# Substitutions in a nanobody directed at an IS110 family transposase

The site on this IS110 family transposase from Enterobacteriaceae posed a problem of mixed chemistry. A binder had to cover helical surfaces bearing small, nonpolar and hydroxyl side chains while accommodating charges of both signs nearby. All structures were computed, and each outcome reflects a prediction rather than a measured affinity.

Target sequence: MAGKVTETAVVGSVDTHKDLHVAAVVDQNNKVLRSLYFSTTRQGYQRMLAWMTSFGALKRIGVQCTGTDGSSLLRYLQNAGLEVLEVSAPD

Starting nanobody: QVQLVESGGGLVQAGGSLRLSCAASGSTSGMLSMGWYRQAPGKERELVAAIILGRDTNYADSVKGRFTISRDNAKNTVYLQMNSLKPEDTAVYYCNFVRLNTSGRKRVIERYWGKGTPVTVSS

A model of the two together, with the target as the first chain:
């Protein structure tokens, strides 16, 4: 049974806001590896995705939306073929 | 399909330097990132350094200040300058290329790997 060459699996987390999105990359042990801010533009979405995927095999992304601020990001990520989980913002 | 060719690995004493290179060819459009991972025996393959869309960089904490990744824009080639090498840097170093393929009906993130180049750092 192959040992193997296994790349690290990671999960993305994004808190969406009107003027910026706060993204984090999380390992399999639920440890945050790093976080970074991205603009709420299409270029910001592209840079966020590229950044997240550089840490390892991106398995899914949790997106915490406040109101409608995350709708465009959700569509972008889903259209890139990712499993996207929408989560409610805490109070 | 993307092909990756690595070079520059080898045996070096602690404190020494090596420079790795990786050239990508084939269907290289839609690049998200390109760089290196490494794998020591019995460990998972881990990120070392990557060039990300828009010339951003991402480094593992264990190599910051010692390793520098750079890119030749004209040739789809990245370089990893490894300075102040330590025995714990011993691993097989794999070139990695990540792209978003938009040519098909469904958009797909594709991850490509080189064959690996061994690096051994002796004390």
């Amino acid at each position: 049974m192959a040992g193997k060459v296994t790349e690290t699996a990671v999960v993305g987390s994004v808190d969406t806001h009107k003027d910026l999105h706060v993204a984090a990359v999380v390992d399999q042990n639920n440890k945050v590896l790093r976080s970074l801010y991205f603009s709420t533009t299409r270029q910001g979405y592209q840079r966020m995705l590229a950044w997240m995927t550089s840490f390892g095999a991106l398995k899914r992304i949790g997106v915490q939306c406040t109101g409608t601020d995350g709708s465009s990001l959700l569509r972008y990520l889903q259209n890139a073929g990712l499993e996207v989980l929408e989560v409610s913002a805490p109070d | 399909q993307v092909q990756l060719v690595e070079s520059g690995g080898g045996l070096v004493q602690a404190g020494g330097s090596l420079r790795l290179s990786c050239a990508a060819s084939g269907s290289t459009s839609g690049m998200l990132s390109m760089g290196w991972y490494r794998q020591a025996p019995g460990k998972e393959r881990e990120l070392v350094a990557a060039i990300i869309l828009g010339r951003d960089t991402n480094y593992a904490d264990s190599v910051k200040g010692r390793f520098t990744i750079s890119r030749d824009n004209a040739k789809n080639t990245v370089y990893l300058q490894m300075n102040s090498l330590k025995p714990e840097d011993t691993a097989v170093y794999y070139c990695n290329f990540v792209r978003l393929n938009t040519s098909g009906r469904k958009r797909v993130i594709e991850r490509y790997w080189g064959k690996g180049t061994p690096v051994t750092v002796s004390s």

Numbering runs sequentially along each chain, without an antibody scheme. Every substitution was made in the binder and judged against the template, the best design up to that round.

## Round 1

With Leu32Asp and Ser33Asn in CDR1, the predicted hold on the target loosened greatly. Leu32 had packed against target Leu49 and Ala50, while Ser33 grazed target Ala50 and Ser54. The variant could not be placed reliably. A carboxylate on a nonpolar patch was a plausible cause, although the substitutions were not separated.

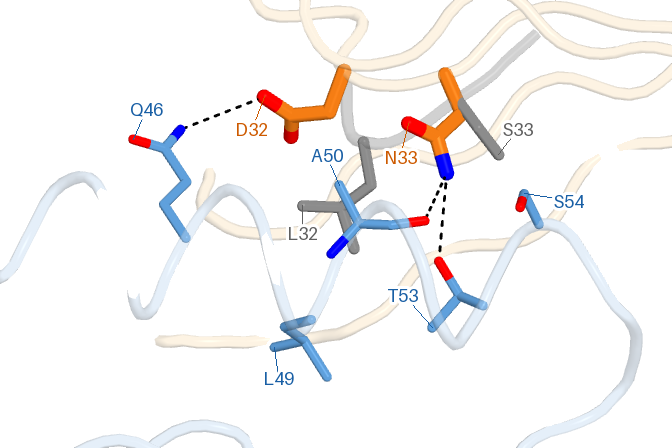
Leu32Asp and Ser33Asn near target Leu49, Ala50 and Ser54, with old side chains gray, new ones orange and target residues blue. The close-ups each come from a single predicted structure, whose polar contacts are dashed; the text goes by what most predictions agree on, which may be fewer bonds.

## Round 2

The verdict on Arg107Leu in CDR3 was much poorer predicted binding. Arginine had rested on target Asn79 and Ala80, and leucine left the binding mode uncertain. A branched hydrocarbon may have suited this partly polar helix end badly.

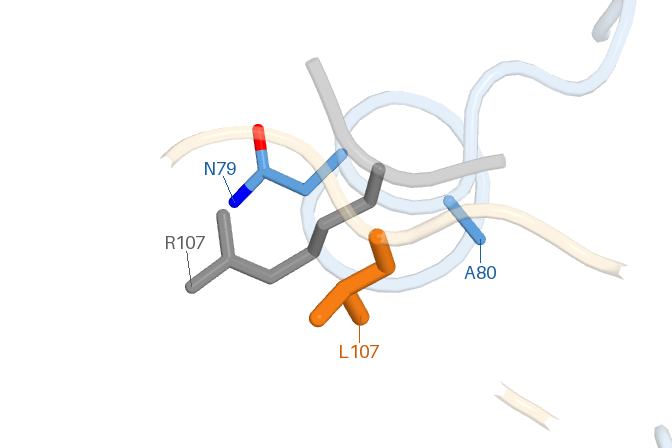
Arg107Leu beside target Asn79 and Ala80.

## Round 3

Leu32Ile with Leu53Val in CDR2 was likely detrimental to binding. Ile32 retained target Ala50 but lost Leu49, and Val53 only brushed target Gln46, against which leucine had packed. Both β-branched replacements apparently lacked leucine's reach.

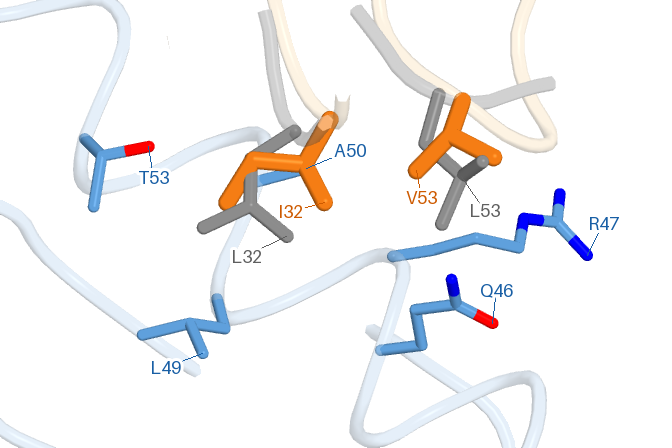
Leu32Ile and Leu53Val with target Gln46, Leu49 and Ala50.

## Round 4

Under Ile52His in CDR2 and Leu100Val in CDR3, the modelled interface became far weaker. Ile52 had covered target Ala50, Trp51 and Ser54, and Leu100 had met target Ala80. No dependable complex emerged, perhaps because a polar ring fitted isoleucine's seat poorly.

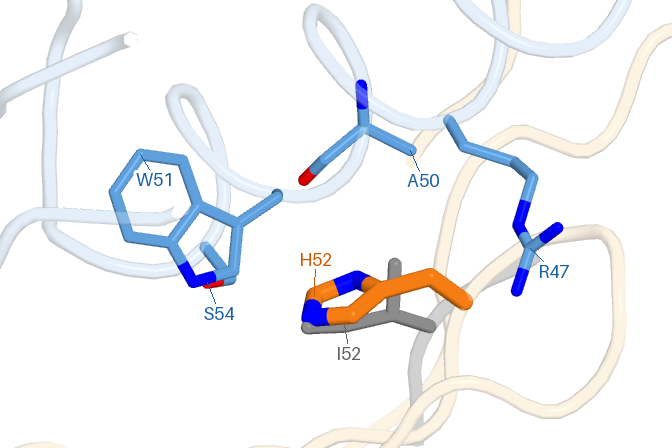
Ile52His facing target Ala50, Trp51 and Ser54.

## Round 5

With Leu100Val alone, the predicted grip loosened. The shorter valine lost target Ala80 and found no other stable partner. This milder decline suggested that His52 had added to the damage in round 4.

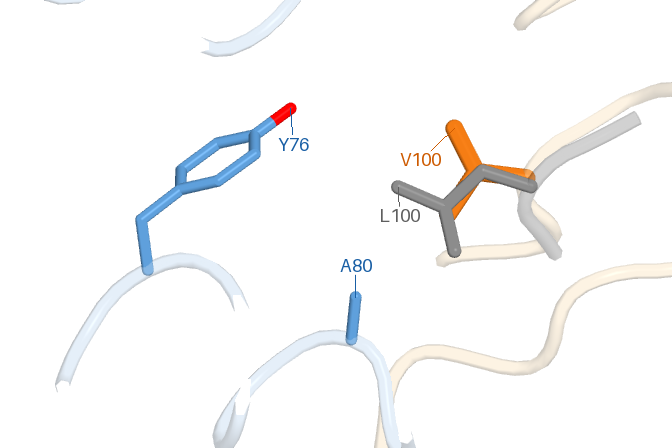
Leu100Val near target Tyr76 and Ala80.

## Round 6

For Leu32Trp, the result was improved predicted binding. The indole kept target Leu49 and Ala50 and extended to Thr53, plausibly burying more of the helix. Binder Leu53 and Ile109 gained packing on target Ala50 and Thr53, respectively, while binder Leu100 and Arg107 eased off target Ala80. This variant became the template.

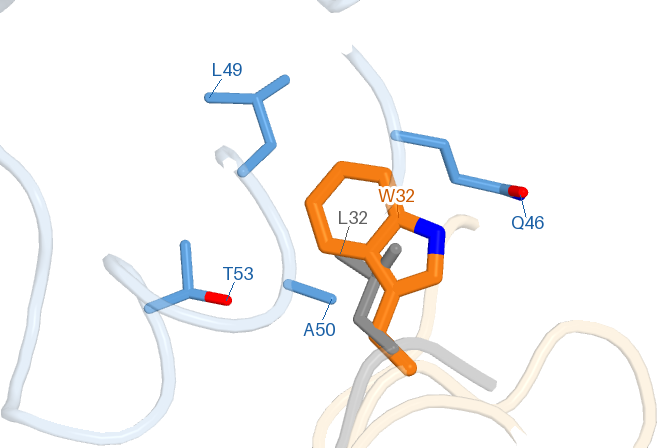
Leu32Trp against target Leu49, Ala50 and Thr53.

## Round 7

Tyr59Gln in CDR2 with Arg107Met was expected to be highly detrimental to binding. Tyr59 had hydrogen-bonded through its backbone to target Arg34, and Arg107 by now only skimmed target Asn79, Ala80 and Gly81. The variant had no well-defined pose, and neither old contact readily explained so large a loss.

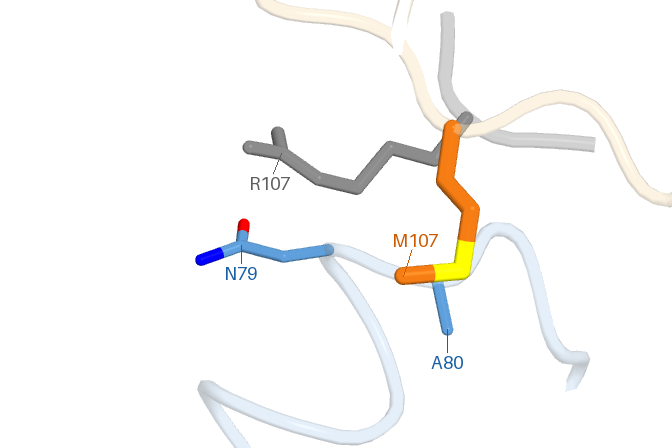
Arg107Met overlaid on the template's pose, by target Asn79 and Ala80.

## Round 8

Under Tyr59Lys and Arg107His, the computed interface weakened sharply. His107 packed on target Ala80, but Lys59 lost the backbone hydrogen bond to target Arg34. Repulsion between lysine and that arginine may have contributed.

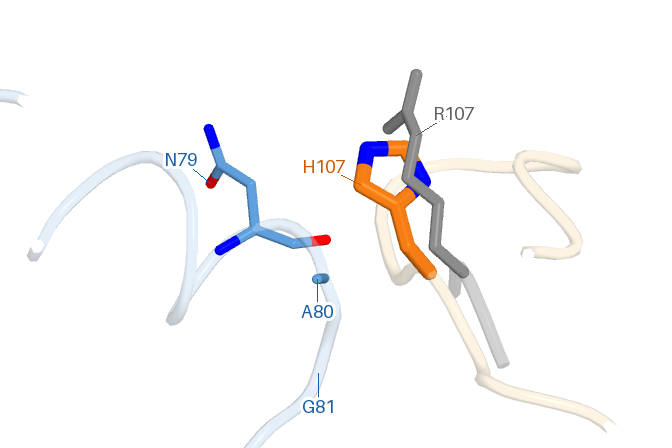
Arg107His alongside target Asn79, Ala80 and Gly81.

## Round 9

With Arg107Leu and Arg111Asn in CDR3, the predicted hold slackened severely, and no trustworthy pose remained. Arg111 had formed a salt bridge with target Glu7 and hydrogen bonds to the backbone of target Thr53 and Gly56. Asparagine lacked the charge and length for this role, but Leu107 had already been damaging alone, so the cause stayed ambiguous.

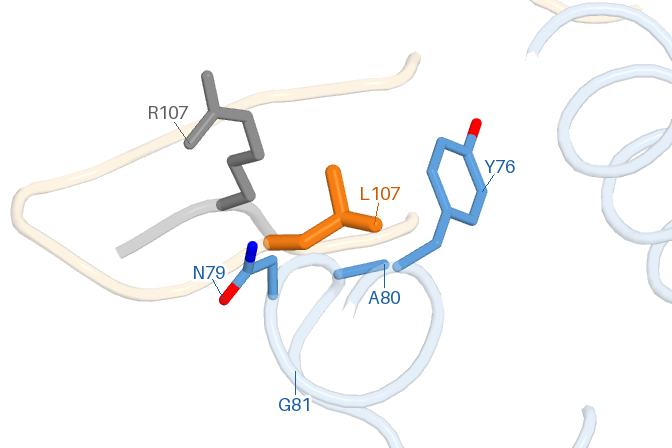
Arg107Leu superposed on the template's pose, near target Asn79, Ala80 and Gly81.

## Round 10

The net effect of Ser33Asn and Arg107Gly was better predicted binding. Where serine had made only glancing contact, Asn33 hydrogen-bonded to target Thr53 and the Ala50 backbone and packed on Ser54. Gly107 formed a main-chain hydrogen bond with the backbone of target Asn79, perhaps because the loop could approach more closely, and binder Leu100 regained target Ala80. Both substitutions were carried forward, their individual shares unresolved. Asparagine's fit here pointed to Asp32 as the likelier liability in round 1.

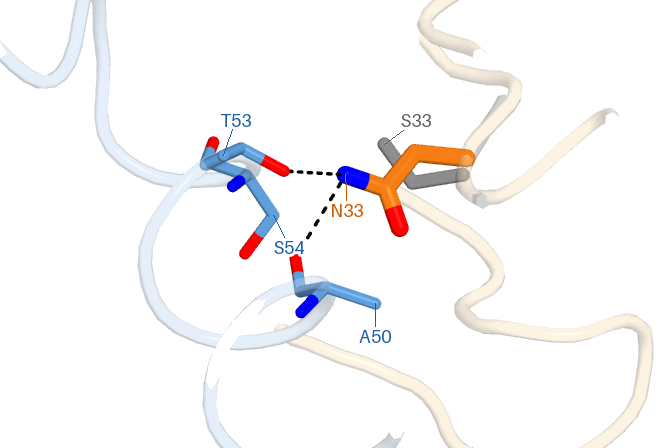
Ser33Asn with target Ala50, Thr53 and Ser54.

## Round 11

Trp32Leu with Arg105Pro in CDR3 was likely beneficial for binding. Leu32 kept target Leu49 and Ala50 but gave up Thr53, and neither arginine nor proline at 105 touched the target consistently. These contacts did not explain the gain. Proline may have stiffened the loop, and a like-charge approach of binder Arg55 to target Arg47 also disappeared. The pair entered the template.

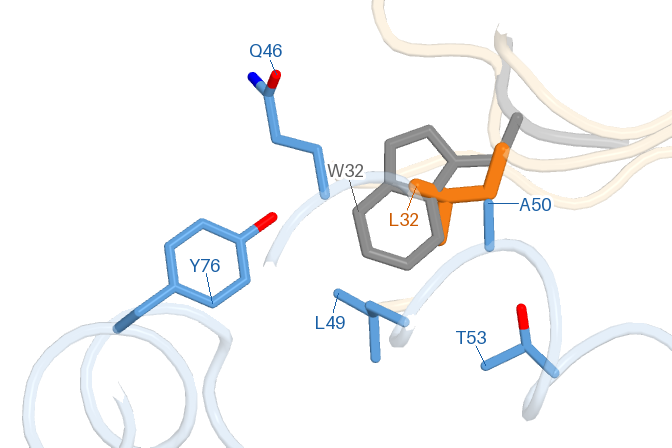
Trp32Leu over target Leu49, Ala50 and Thr53.

## Round 12

Under Asn33Ser and Gly107Asn, the predicted interface grew weaker. Asn107 still hydrogen-bonded to the target Asn79 backbone and added packing on Ala80. Ser33, however, lost both of asparagine's hydrogen bonds, and binder Ile109 left target Thr53, so the decline plausibly arose around that threonine.

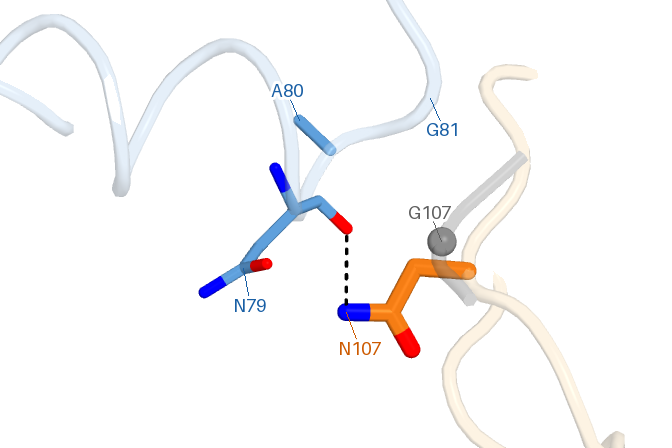
Gly107Asn next to target Asn79, Ala80 and Gly81.

## Round 13

With Ile52Met and Leu100Tyr, the modelled hold loosened markedly. Met52 kept target Ala50 and Trp51 but lost Ser54, while Tyr100 met only target Ala80, as leucine had. Binder Leu53 also lost target Gln46, and binder Trp113 its hydrogen bond to target Glu7. Flexible methionine may have filled the space less snugly than isoleucine.

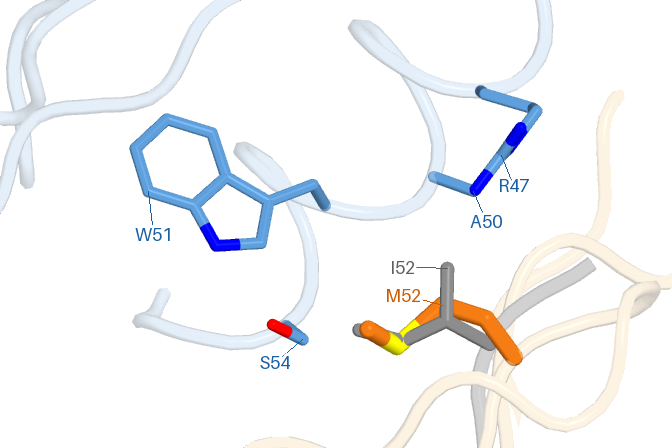
Ile52Met opposite target Ala50, Trp51 and Ser54.

## Round 14

The outcome for Ile52Ala and Leu100Trp was poorer predicted binding. Trp100 spread across target Leu49, Tyr76, Asn79 and Ala80, but Ala52 reached only target Ala50. Binder Asn58 lost its hydrogen bonds to target Arg34 and Ser54, and binder Tyr37 its bond to the Ser54 backbone. The broader aromatic contact apparently did not offset these losses.

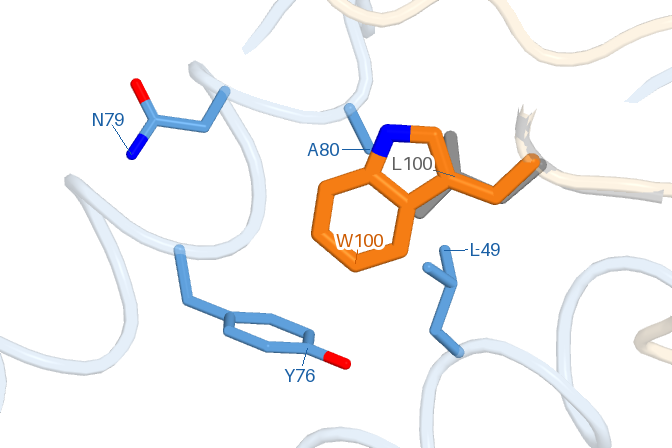
Leu100Trp among target Leu49, Tyr76, Asn79 and Ala80.

## Round 15

Asn33Asp was predicted to be strongly detrimental to binding, leaving the complex ill-defined. Although similar in shape, aspartate could not donate asparagine's hydrogen bond to the backbone carbonyl of target Ala50, and it would probably have buried an unpaired charge.

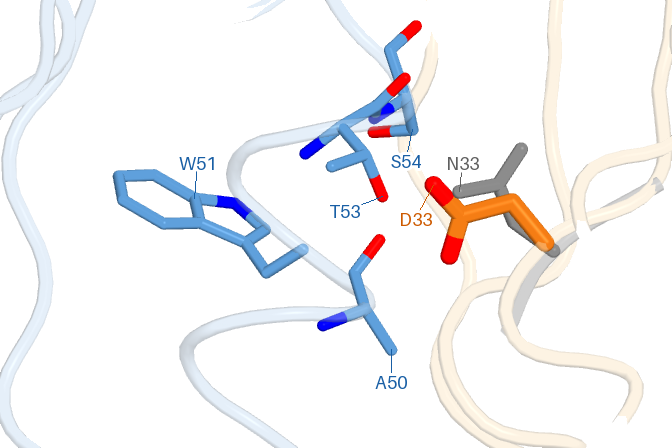
Asn33Asp laid onto the template's pose, near target Ala50, Thr53 and Ser54.

## Round 16

Under Ile109Asp in CDR3, the computed interface became much weaker. Isoleucine had packed against target Leu49, Thr53 and Leu82, and the variant found no convincing orientation. Stripping water from a carboxylate on this largely nonpolar patch was presumably too costly.

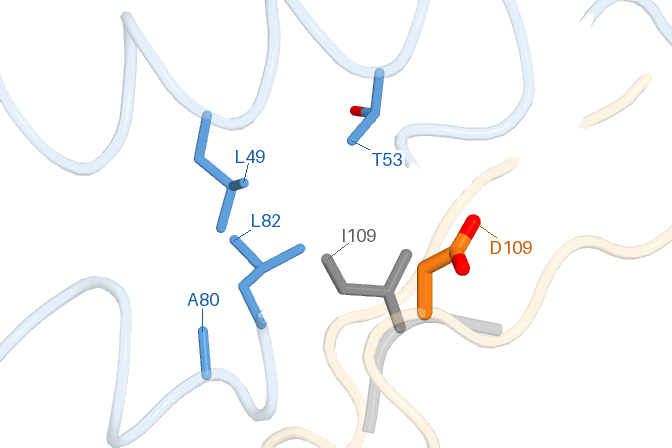
Ile109Asp modelled on the template's pose, by target Leu49, Thr53 and Leu82.

## What the target favored

The best design came from round 11 and differed from the start by Ser33Asn, Arg105Pro and Arg107Gly. Its interface was modelled with confidence, and its predicted binding was far better than that of the starting nanobody.

Final sequence: QVQLVESGGGLVQAGGSLRLSCAASGSTSGMLNMGWYRQAPGKERELVAAIILGRDTNYADSVKGRFTISRDNAKNTVYLQMNSLKPEDTAVYYCNFVRLNTSGPKGVIERYWGKGTPVTVSS

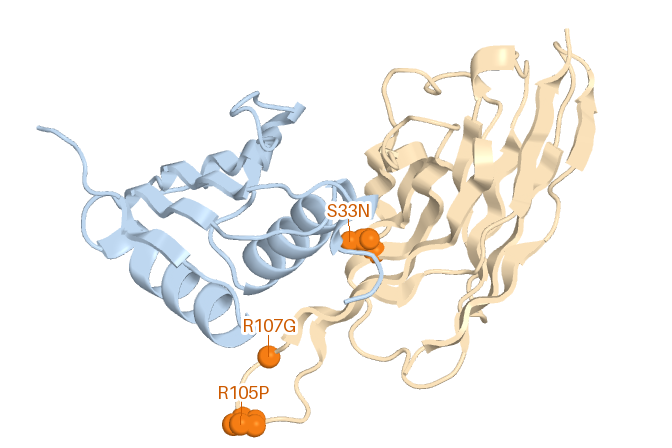
The final complex, with the target pale blue, the binder pale orange and side chains differing from the start as orange spheres.

The predictions favored nonpolar cover of the target helix spanning Gln46 to Ser54, supplied by leucine or tryptophan at binder position 32, Leu53, Ile52 and Ile109, with Leu100 reaching target Ala80 on the neighboring helix. Within that cover they favored a neutral hydrogen-bond donor, binder Asn33, and beside target Asn79 a close backbone approach by binder Gly107.

Polar anchors surrounded this core. Binder Arg111 paired with target Glu7, binder Asp56 with target Arg47, and binder Asp61 with target Arg34, while binder Tyr37, Asn58 and Tyr59 supplied hydrogen bonds. Most of these were never varied.

The predictions disfavored aspartate at binder positions 33 and 109, and probably 32, as well as valine at 100 and leucine at 107. Replacements of binder Ile52, Leu53, Tyr59 and Arg111 also fared worse, though each was tested only alongside another substitution.